# Designing a minibinder against a DUF4440 protein

## The starting design

The starting design is an 85-residue minibinder modelled against a DUF4440 domain-containing protein from Sorangium cellulosum. Everything said here about structure and binding is predicted by computation, not measured.

Target sequence: MKALTTTDFLIYENGKILNNDSLIDIISGSPYTKVTYSFENFTINVDNNSGSIRYSNHGEFVKDDASVITRDWLESATFKKVGDEWKLDFIHSTVKK

Starting binder: NDDDENVSVNAKDRKLRVELDNGKLTATLKKGDEIKKVTSFDELLKVTNLKTAVDKLMEAFPFGMYEMMEGVKKGYTPIFELFIN

Folding the sequences together gives this model.
């Protein structure tokens, strides 16, 4: 199975820095039965070996009692070409006001 | 076409939806009228056969998001949940 992120993949989220290892640690004790992310409004810039996207992210989080919390973010992601493969390198996300 | 040319495009015809429901991960990639819905990582790899640099970047994004979430099996709360509080 080939890796879909770079080795140095990071996420900046509202002043916090996360990586693949910290994501695994976070999932314990989730109060949600269903999570949906909808990504749209993409702006895409591509060069020979790098790329970026800017987009909006709408999240819906369903609790055990079926109530729903929603949140909106503005995000960007960068990509690197490694060999013939484009890999996700970085995400920055902030809460949309 | 030379190495100095950049491609910049507004891709409003593309929408990506990723859903985690009781440990089941699905993704839907919409490009215009074409809709691809998958229920596994391997199936997601099969549905994107894009030819342009823009399409290759949009191919890599859902796969990168899927790999990030694959480390979470069930009851998954992505990192964005930390910032709902």
């Amino acid at each position: 199975m080939k890796a879909l992120t770079t080795t140095d993949f990071l996420i900046y989220e509202n002043g916090k820095i996360l990586n693949n290892d910290s994501l695994i640690d976070i999932i314990s004790g989730s109060p949600y039965t269903k999570v949906t992310y909808s990504f749209e409004n993409f702006t895409i810039n591509v060069d020979n070996n790098s790329g970026s996207i800017r987009y909006s992210n709408h999240g819906e989080f369903v609790k055990d009692d079926a109530s729903v919390i929603t949140r909106d973010w503005l995000e960007s992601a960068t990509f690197k070409k490694v060999g013939d493969e484009w890999k996700l390198d970085f995400i920055h996300s902030t809460v949309k006001k | 076409n030379d190495d100095d040319e950049n491609v910049s495009v507004n891709a409003k015809d593309r929408k990506l939806r990723v859903e985690l429901d009781n440990g089941k991960l699905t993704a839907t990639l919409k490009k215009g009228d074409e809709i691809k819905k998958v229920t596994s990582f391997d199936e997601l790899l099969k549905v994107t056969n894009l030819k342009t640099a823009v399409d290759k970047l949009m191919e890599a994004f859902p796969f990168g998001m899927y790999e990030m979430m694959e480390g979470v099996k069930k009851g998954y709360t992505p990192i964005f949940e930390l910032f709902i509080n």

Binder strands 1 and 2 form backbone hydrogen bonds along target residues T33 to V46. Helix 2 sets L57, M58 and F61 against a hydrophobic surface that includes target F39, I44, I53 and F79, while the C-terminal loop reaches target Y37 and W73. Residues belong to the binder unless labelled as the target's, and each mutant is made from, and compared with, the best design so far.

## Helix 2 and the C-terminal loop

In the first mutant, N10K+R14M+F63L+I79L, N10 and R14 start out grazing target F42, F63 rests on target L4, and I79 lies against target I11 and L23. The thing to know about these changes is that they strengthen the predicted interaction, and they are carried forward. M14 settles on target F42, K10 remains peripheral, and both leucines make lighter contact than their predecessors. Methionine may suit the aromatic ring better than arginine, although no change is tested alone.

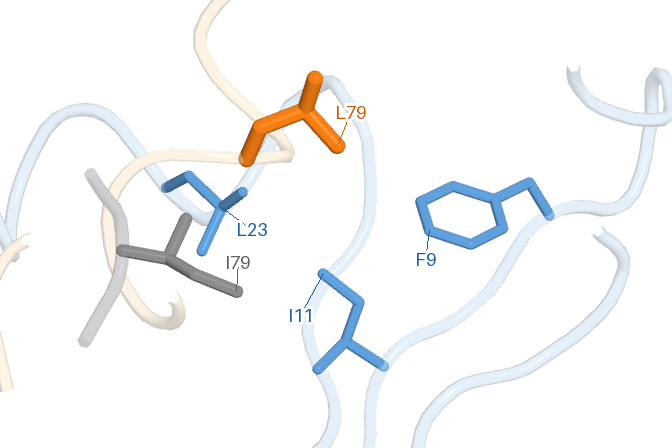
I79L near target F9, I11 and L23, with the old binder laid onto the new pose; close-ups show old side chains in gray, new ones in orange and target residues in blue. Each close-up shows one of several predicted models, with close polar atoms joined by dashes; a bond that most other predictions lack is treated as absent in the text.

A53S+E59H+T77P replaces an alanine that brushes target V46 and two residues without a lasting partner. After these changes, the predicted affinity is higher, and the mutant becomes the best design so far. The binder repositions, bringing S53 against target V46, L16 against target F42 and M65 against target Y37. H59 and P77 still lack steady partners, so any contribution from them is probably indirect, such as proline stiffening the loop.

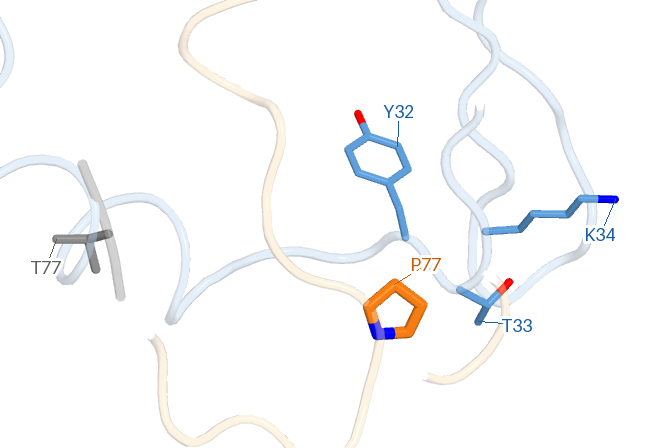
T77P near target Y32, T33 and K34, with the old binder laid onto the new pose.

## The strands and the helix face

R17L+E19T+E67T removes three charges: R17 lies on target T36, E19 forms a salt bridge with target K34, and E67 touches target L4. Seemingly, the modelled affinity is about the same, and the mutant is set aside. L17 covers target T36 and S38, T19 hydrogen-bonds to target T36, and T67 stays on target L4. The new contacts may offset the lost salt bridge.

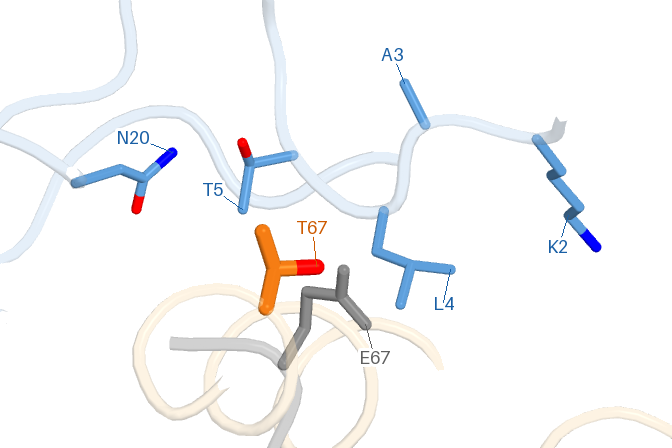
E67T beside target K2, A3, L4 and T5.

V7L+F61W+F80L involves V7, whose backbone pairs with target V46; F61, seated among target F39, I53, Y55 and F79; and F80, now only skimming target Y37. What this does to predicted binding is weaken it, so it is dropped. L7 and L80 behave much as before, while W61 additionally reaches target A77, L88 and I91. The larger ring may crowd the pocket, but the contacts alone do not explain the loss.

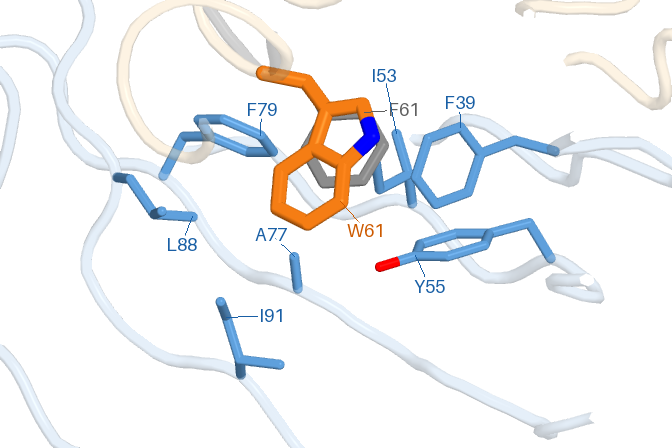
F61W among target F39, I53, Y55, F79, L88 and I91.

E5D+E67I alters E5, loosely placed near target V46, D47 and N48, and E67, on target L4. The thing to know here is that the computed interaction is essentially unchanged, and neither change is kept. D5 stays marginal and I67 holds target L4, although L63 loses it. As with threonine, position 67 appears to manage without a negative charge.

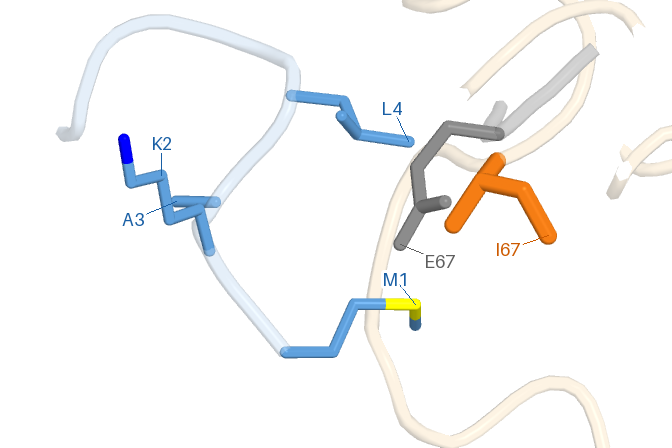
E67I beside target M1, K2, A3 and L4.

## The loops and the hydrophobic surface

In N22L+A60K+P77D+I84T, the original N22 bonds through its backbone to target T33, A60 sits on target F79 and W86, P77 has no regular partner, and I84 leans on target R71. After these changes, the expected affinity is far lower, and the mutant is discarded. K60 gains a salt bridge to target E85 and D77 meets target Y32, but the contacts with target T33, F79 and R71 fade or vanish. The new charge pair apparently cannot repay the lost strand pairing and packing.

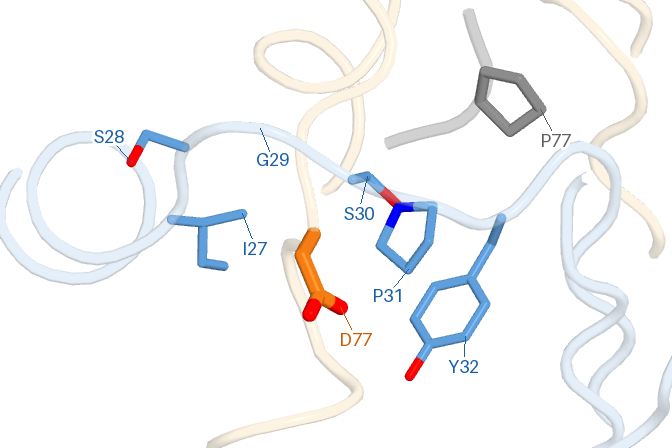
P77D near target residues I27 to Y32, with the old binder laid onto the new pose.

E5D+V7D+L57A changes the peripheral E5, the strand-paired V7, and L57, which lies against target V46, G51 and F79. Seemingly, this mutant's predicted affinity is much lower, and it is not retained. D5 drifts away, D7 loses the backbone bond to target V46, and A57 scarcely reaches the hydrophobic surface. E5D was tolerated earlier, which points to aspartate's poor fit in a strand, the space left by leucine, or both.

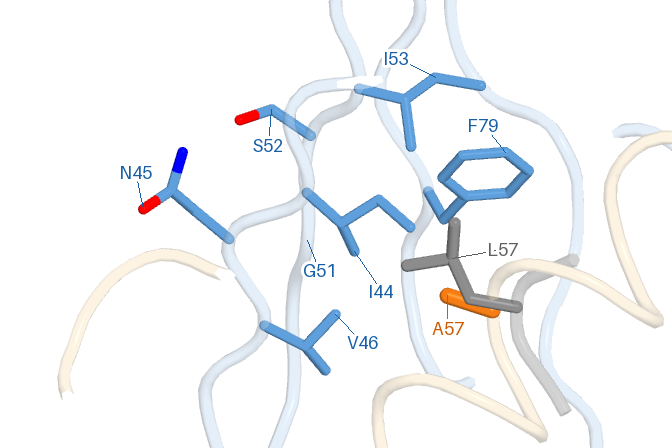
L57A facing target I44, V46, G51, I53 and F79.

V72I+P77I+I84L concerns V72, on target I27; P77, with no settled contact; and I84, on target R71. What these changes do to modelled binding is leave it about as it is, so the best design so far stands. I72 lets go of target I27, I77 takes it up along with target S28, and L84 adds target Y32 and F61. This region seems able to redistribute hydrophobic contacts without net benefit.

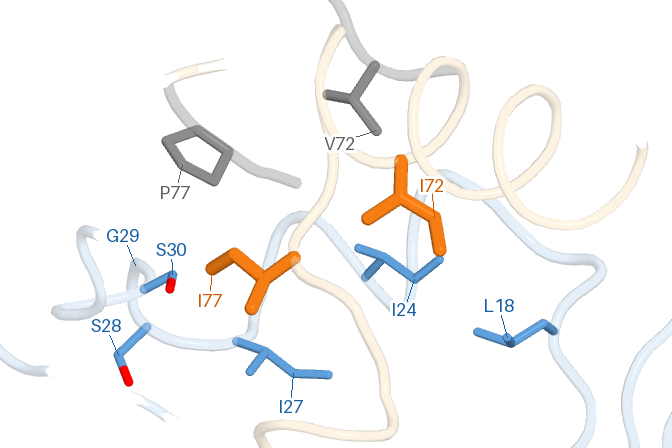
P77I and V72I near target I24, I27 and S28, with the old binder laid onto the new pose.

R17S+V54D+F80L replaces R17 on target T36, V54 on target I44, and F80 at the fringe of target Y37. The thing to know about this mutant is that it greatly weakens the predicted interaction, and it is abandoned. S17 and L80 make only faint contacts, D54 leaves target I44, and L16 and V18 lose their packing against target F42 and F39. Placing a carboxylate on a hydrophobic surface is a plausible cause, though it is not isolated.

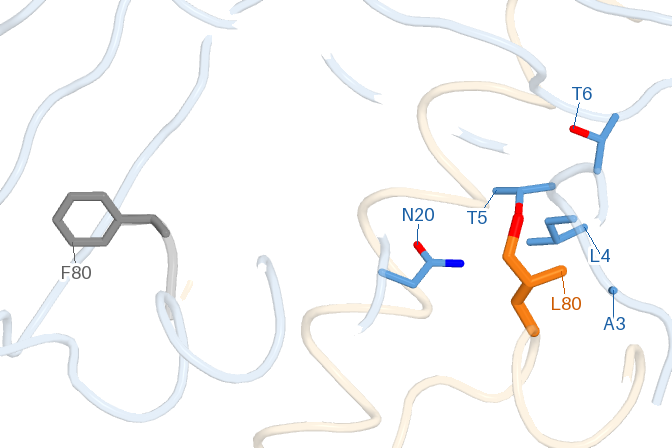
F80L near target A3, L4, T5 and N20, with the old binder laid onto the new pose.

## Helix 2 and the target's N-terminus

E5V+G64V puts valine in place of E5, hovering near target D47 and N48, and G64, which hardly reaches target L4, T5 and L88. After this pair, the predicted affinity is higher, and both changes are adopted. V5 rests on target D47 and N48, N6 gains a backbone bond to target V46, and V64 contacts target M1, L4 and L88. V64 probably fills space that glycine left empty, while V5 may relieve repulsion from target D47.

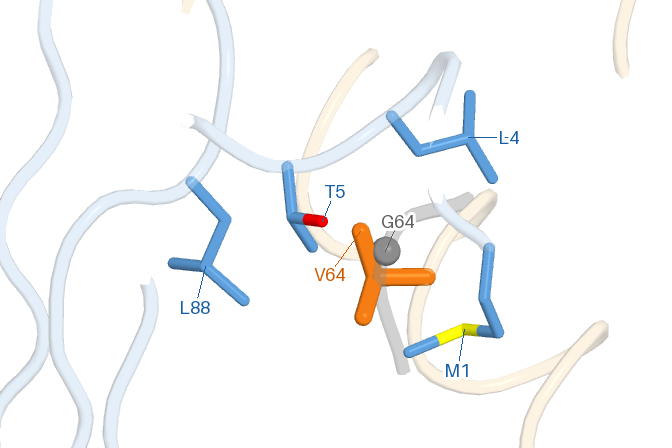
G64V among target M1, L4, T5 and L88.

K56R+P62S+E67R alters K56, just within reach of target W86; P62, which has no persistent contact; and E67, now on target M1 and L4. Seemingly, the computed affinity is higher, making this the best design so far. The new residues have the same partners as the old, so contacts do not explain the gain. Serine may relax helix 2 by restoring the backbone amide hydrogen that proline lacks.

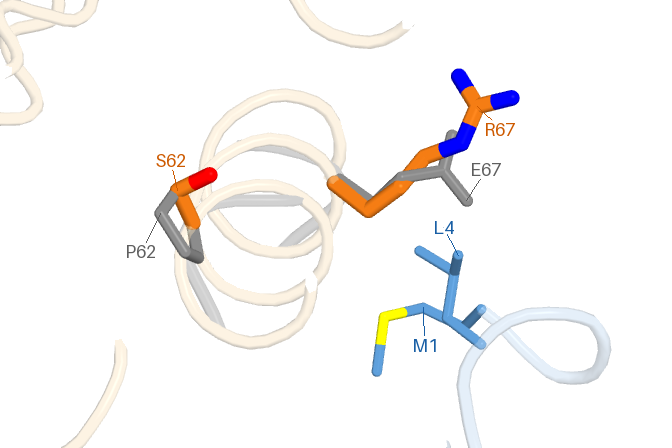
E67R and P62S with target M1 and L4.

In L63P+M69I+Y76M, L63 begins on target L4, M69 on target V35 and Y37, and Y76 on target I27. What the combination does to predicted binding is weaken it sharply, and it is rejected. P63 and I69 keep their partners and M76 moves to target L23 and I26, but F61 loses target F42 and R67 loses target L4. Proline within the helix may distort the face carrying these residues.

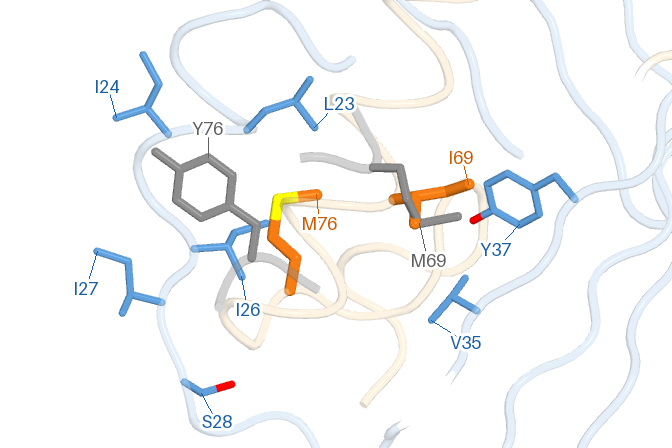
Y76M and M69I near target L23, I26, I27, V35 and Y37.

## Strand pairing and the adjoining side chains

S8P+K10Y+M69N changes S8, hydrogen-bonded to target N45; K10, loosely beside target F42 and T43; and M69, on target V35 and Y37. The thing to know is that the modelled interaction weakens, so these changes go no further. Y10 lies on target T43, but P8 touches target N45 without the hydrogen bond, neighbouring V7 loses its pairing with target V46, and N69 gives up target V35. Proline may disturb the strand, and asparagine offers less nonpolar surface than methionine.

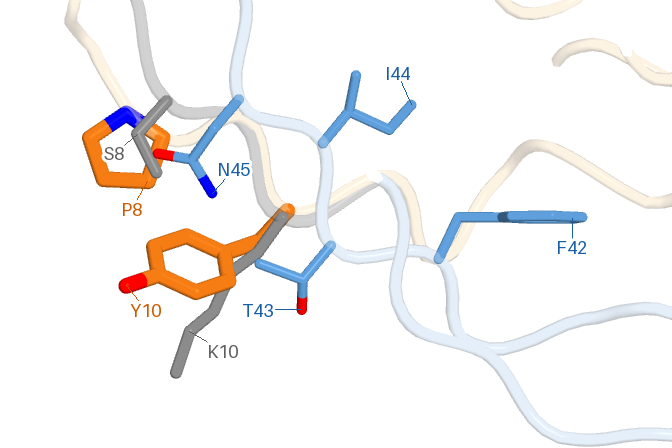
S8P and K10Y along target F42, T43, I44 and N45.

E19Q+L20V+V54A+L57Y acts on the E19 salt bridge to target K34, the L20 backbone pairing with target V35, V54 on target I44, and L57 on target G51 and F79. After these changes, the predicted affinity is lower, and none is kept. Q19 trades the salt bridge for a hydrogen bond to target T36, while V20 and A54 retain their partners. Y57 reaches target I44, V46 and W86 and bonds to the backbone of target S50, but leaves target F79. Like A57, it may fit this site less well than leucine.

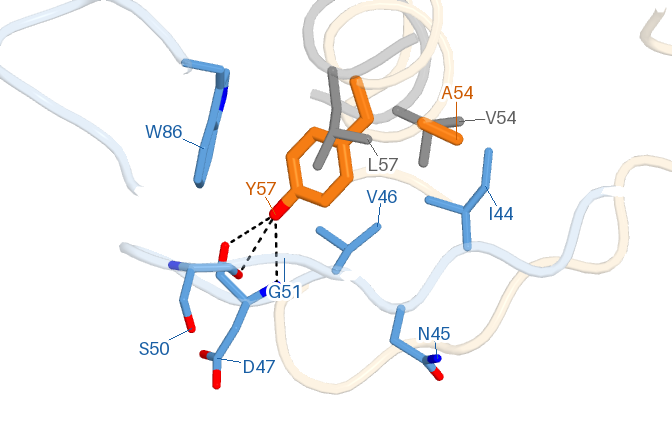
L57Y and V54A near target I44, V46, S50, G51 and W86.

K10L+R56L swaps two basic residues that lightly touch target F42 and T43, and target W86, respectively. Seemingly, the expected affinity is about the same, and the best design so far is retained. Both leucines remain equally marginal, suggesting that neither position needs its charge.

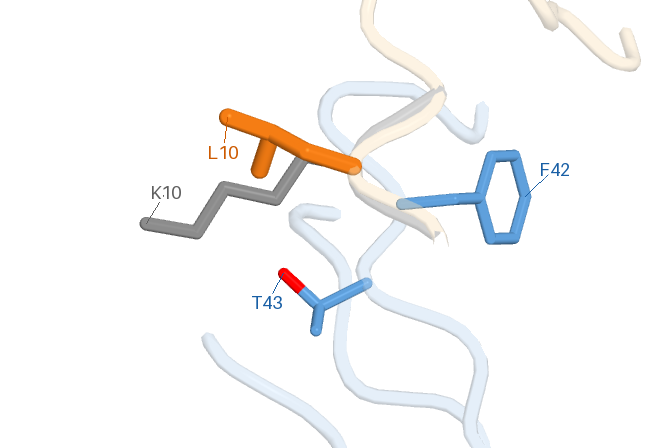
K10L beside target F42 and T43.

N6H+A11S+R67K involves N6 and A11, whose backbones pair with target V46 and F42, and R67, on target M1 and L4. What this does to computed binding is weaken it, and the mutant is dropped. S11 and K67 preserve their contacts. H6 hydrogen-bonds to target D47 but loses the backbone pairing, and V5 comes off target D47 and N48, so the strand's end may be fraying.

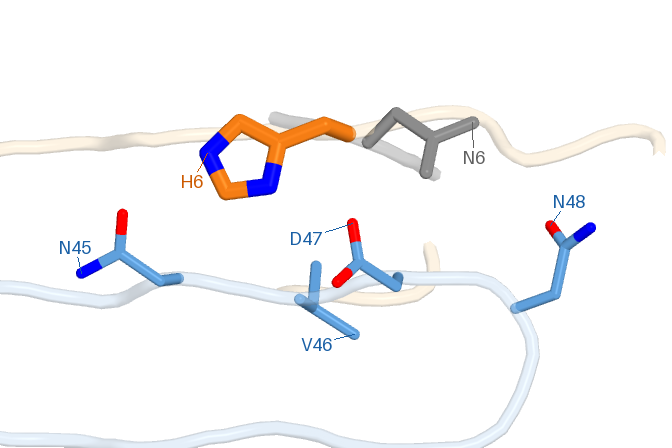
N6H beside target N45, V46, D47 and N48.

## The aromatic contacts of the C-terminal loop

S53A+F80Y+E81H changes S53, faintly touching target V46 and W86; F80, now nestled among target E13, W73, E75 and S93; and E81, near target E13 and Y32. The thing to know is that the predicted interaction stays much the same, so the mutant is not adopted. A53 meets target V46, Y80 exchanges target E13 for target Y37, and H81 hydrogen-bonds to target Y32 and touches target F61. These gains may simply balance the lost backbone bond to target E13.

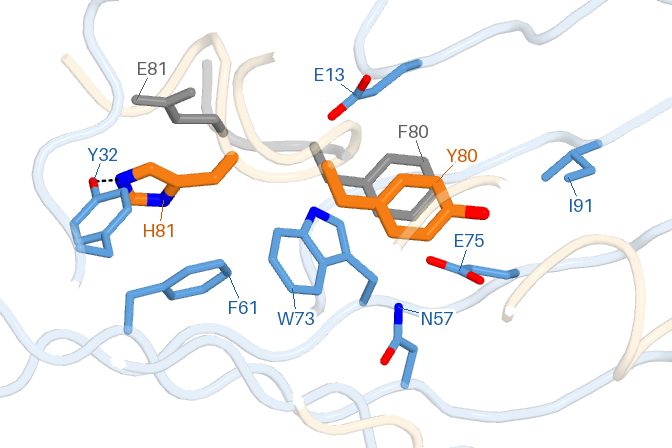
F80Y and E81H among target E13, Y32, F61, W73 and E75.

## The resulting design

The best design overall combines N10K+R14M+F63L+I79L, A53S+E59H+T77P, E5V+G64V and K56R+P62S+E67R. It is predicted to bind far better than the starting design, with a confidently modelled interface.

Final binder: NDDDVNVSVKAKDMKLRVELDNGKLTATLKKGDEIKKVTSFDELLKVTNLKTSVDRLMHAFSLVMYRMMEGVKKGYPPLFELFIN

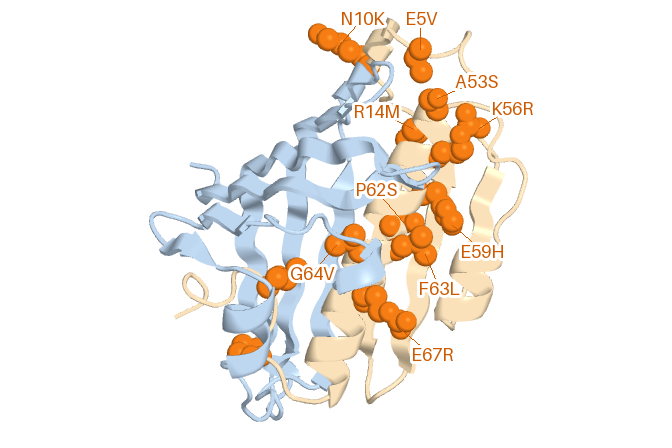
The final complex, with the target in pale blue, the binder in pale orange, and side chains that differ from the start as orange spheres.

## What this target wants

Because changes come in groups, preferences at single positions are inferences. The predictions favor unbroken backbone pairing along target T33 to V46, supplied by binder positions 6, 7, 9, 11, 16, 18, 20 and 22. Beside it, S8 bonds to target N45, and K15 and E19 complement target E40 and K34.

They also favor a helix face of suitably sized nonpolar residues: V54 and M58 on target I44, L57 and A60 on target F79, F61 in the pocket around target F39, I53 and Y55, V64 near target L4 and L88, and M69 on target V35 and Y37. An uncharged residue at 5 and an aromatic one at 80 appear suitable, while positions 10, 56 and 67 accept varied side chains.

The predictions disfavor proline within strand 1 or helix 2, aspartate in the paired strand, charges on the hydrophobic face, and much smaller or larger replacements for its central residues. Extra contacts alone are no assurance of tighter predicted binding.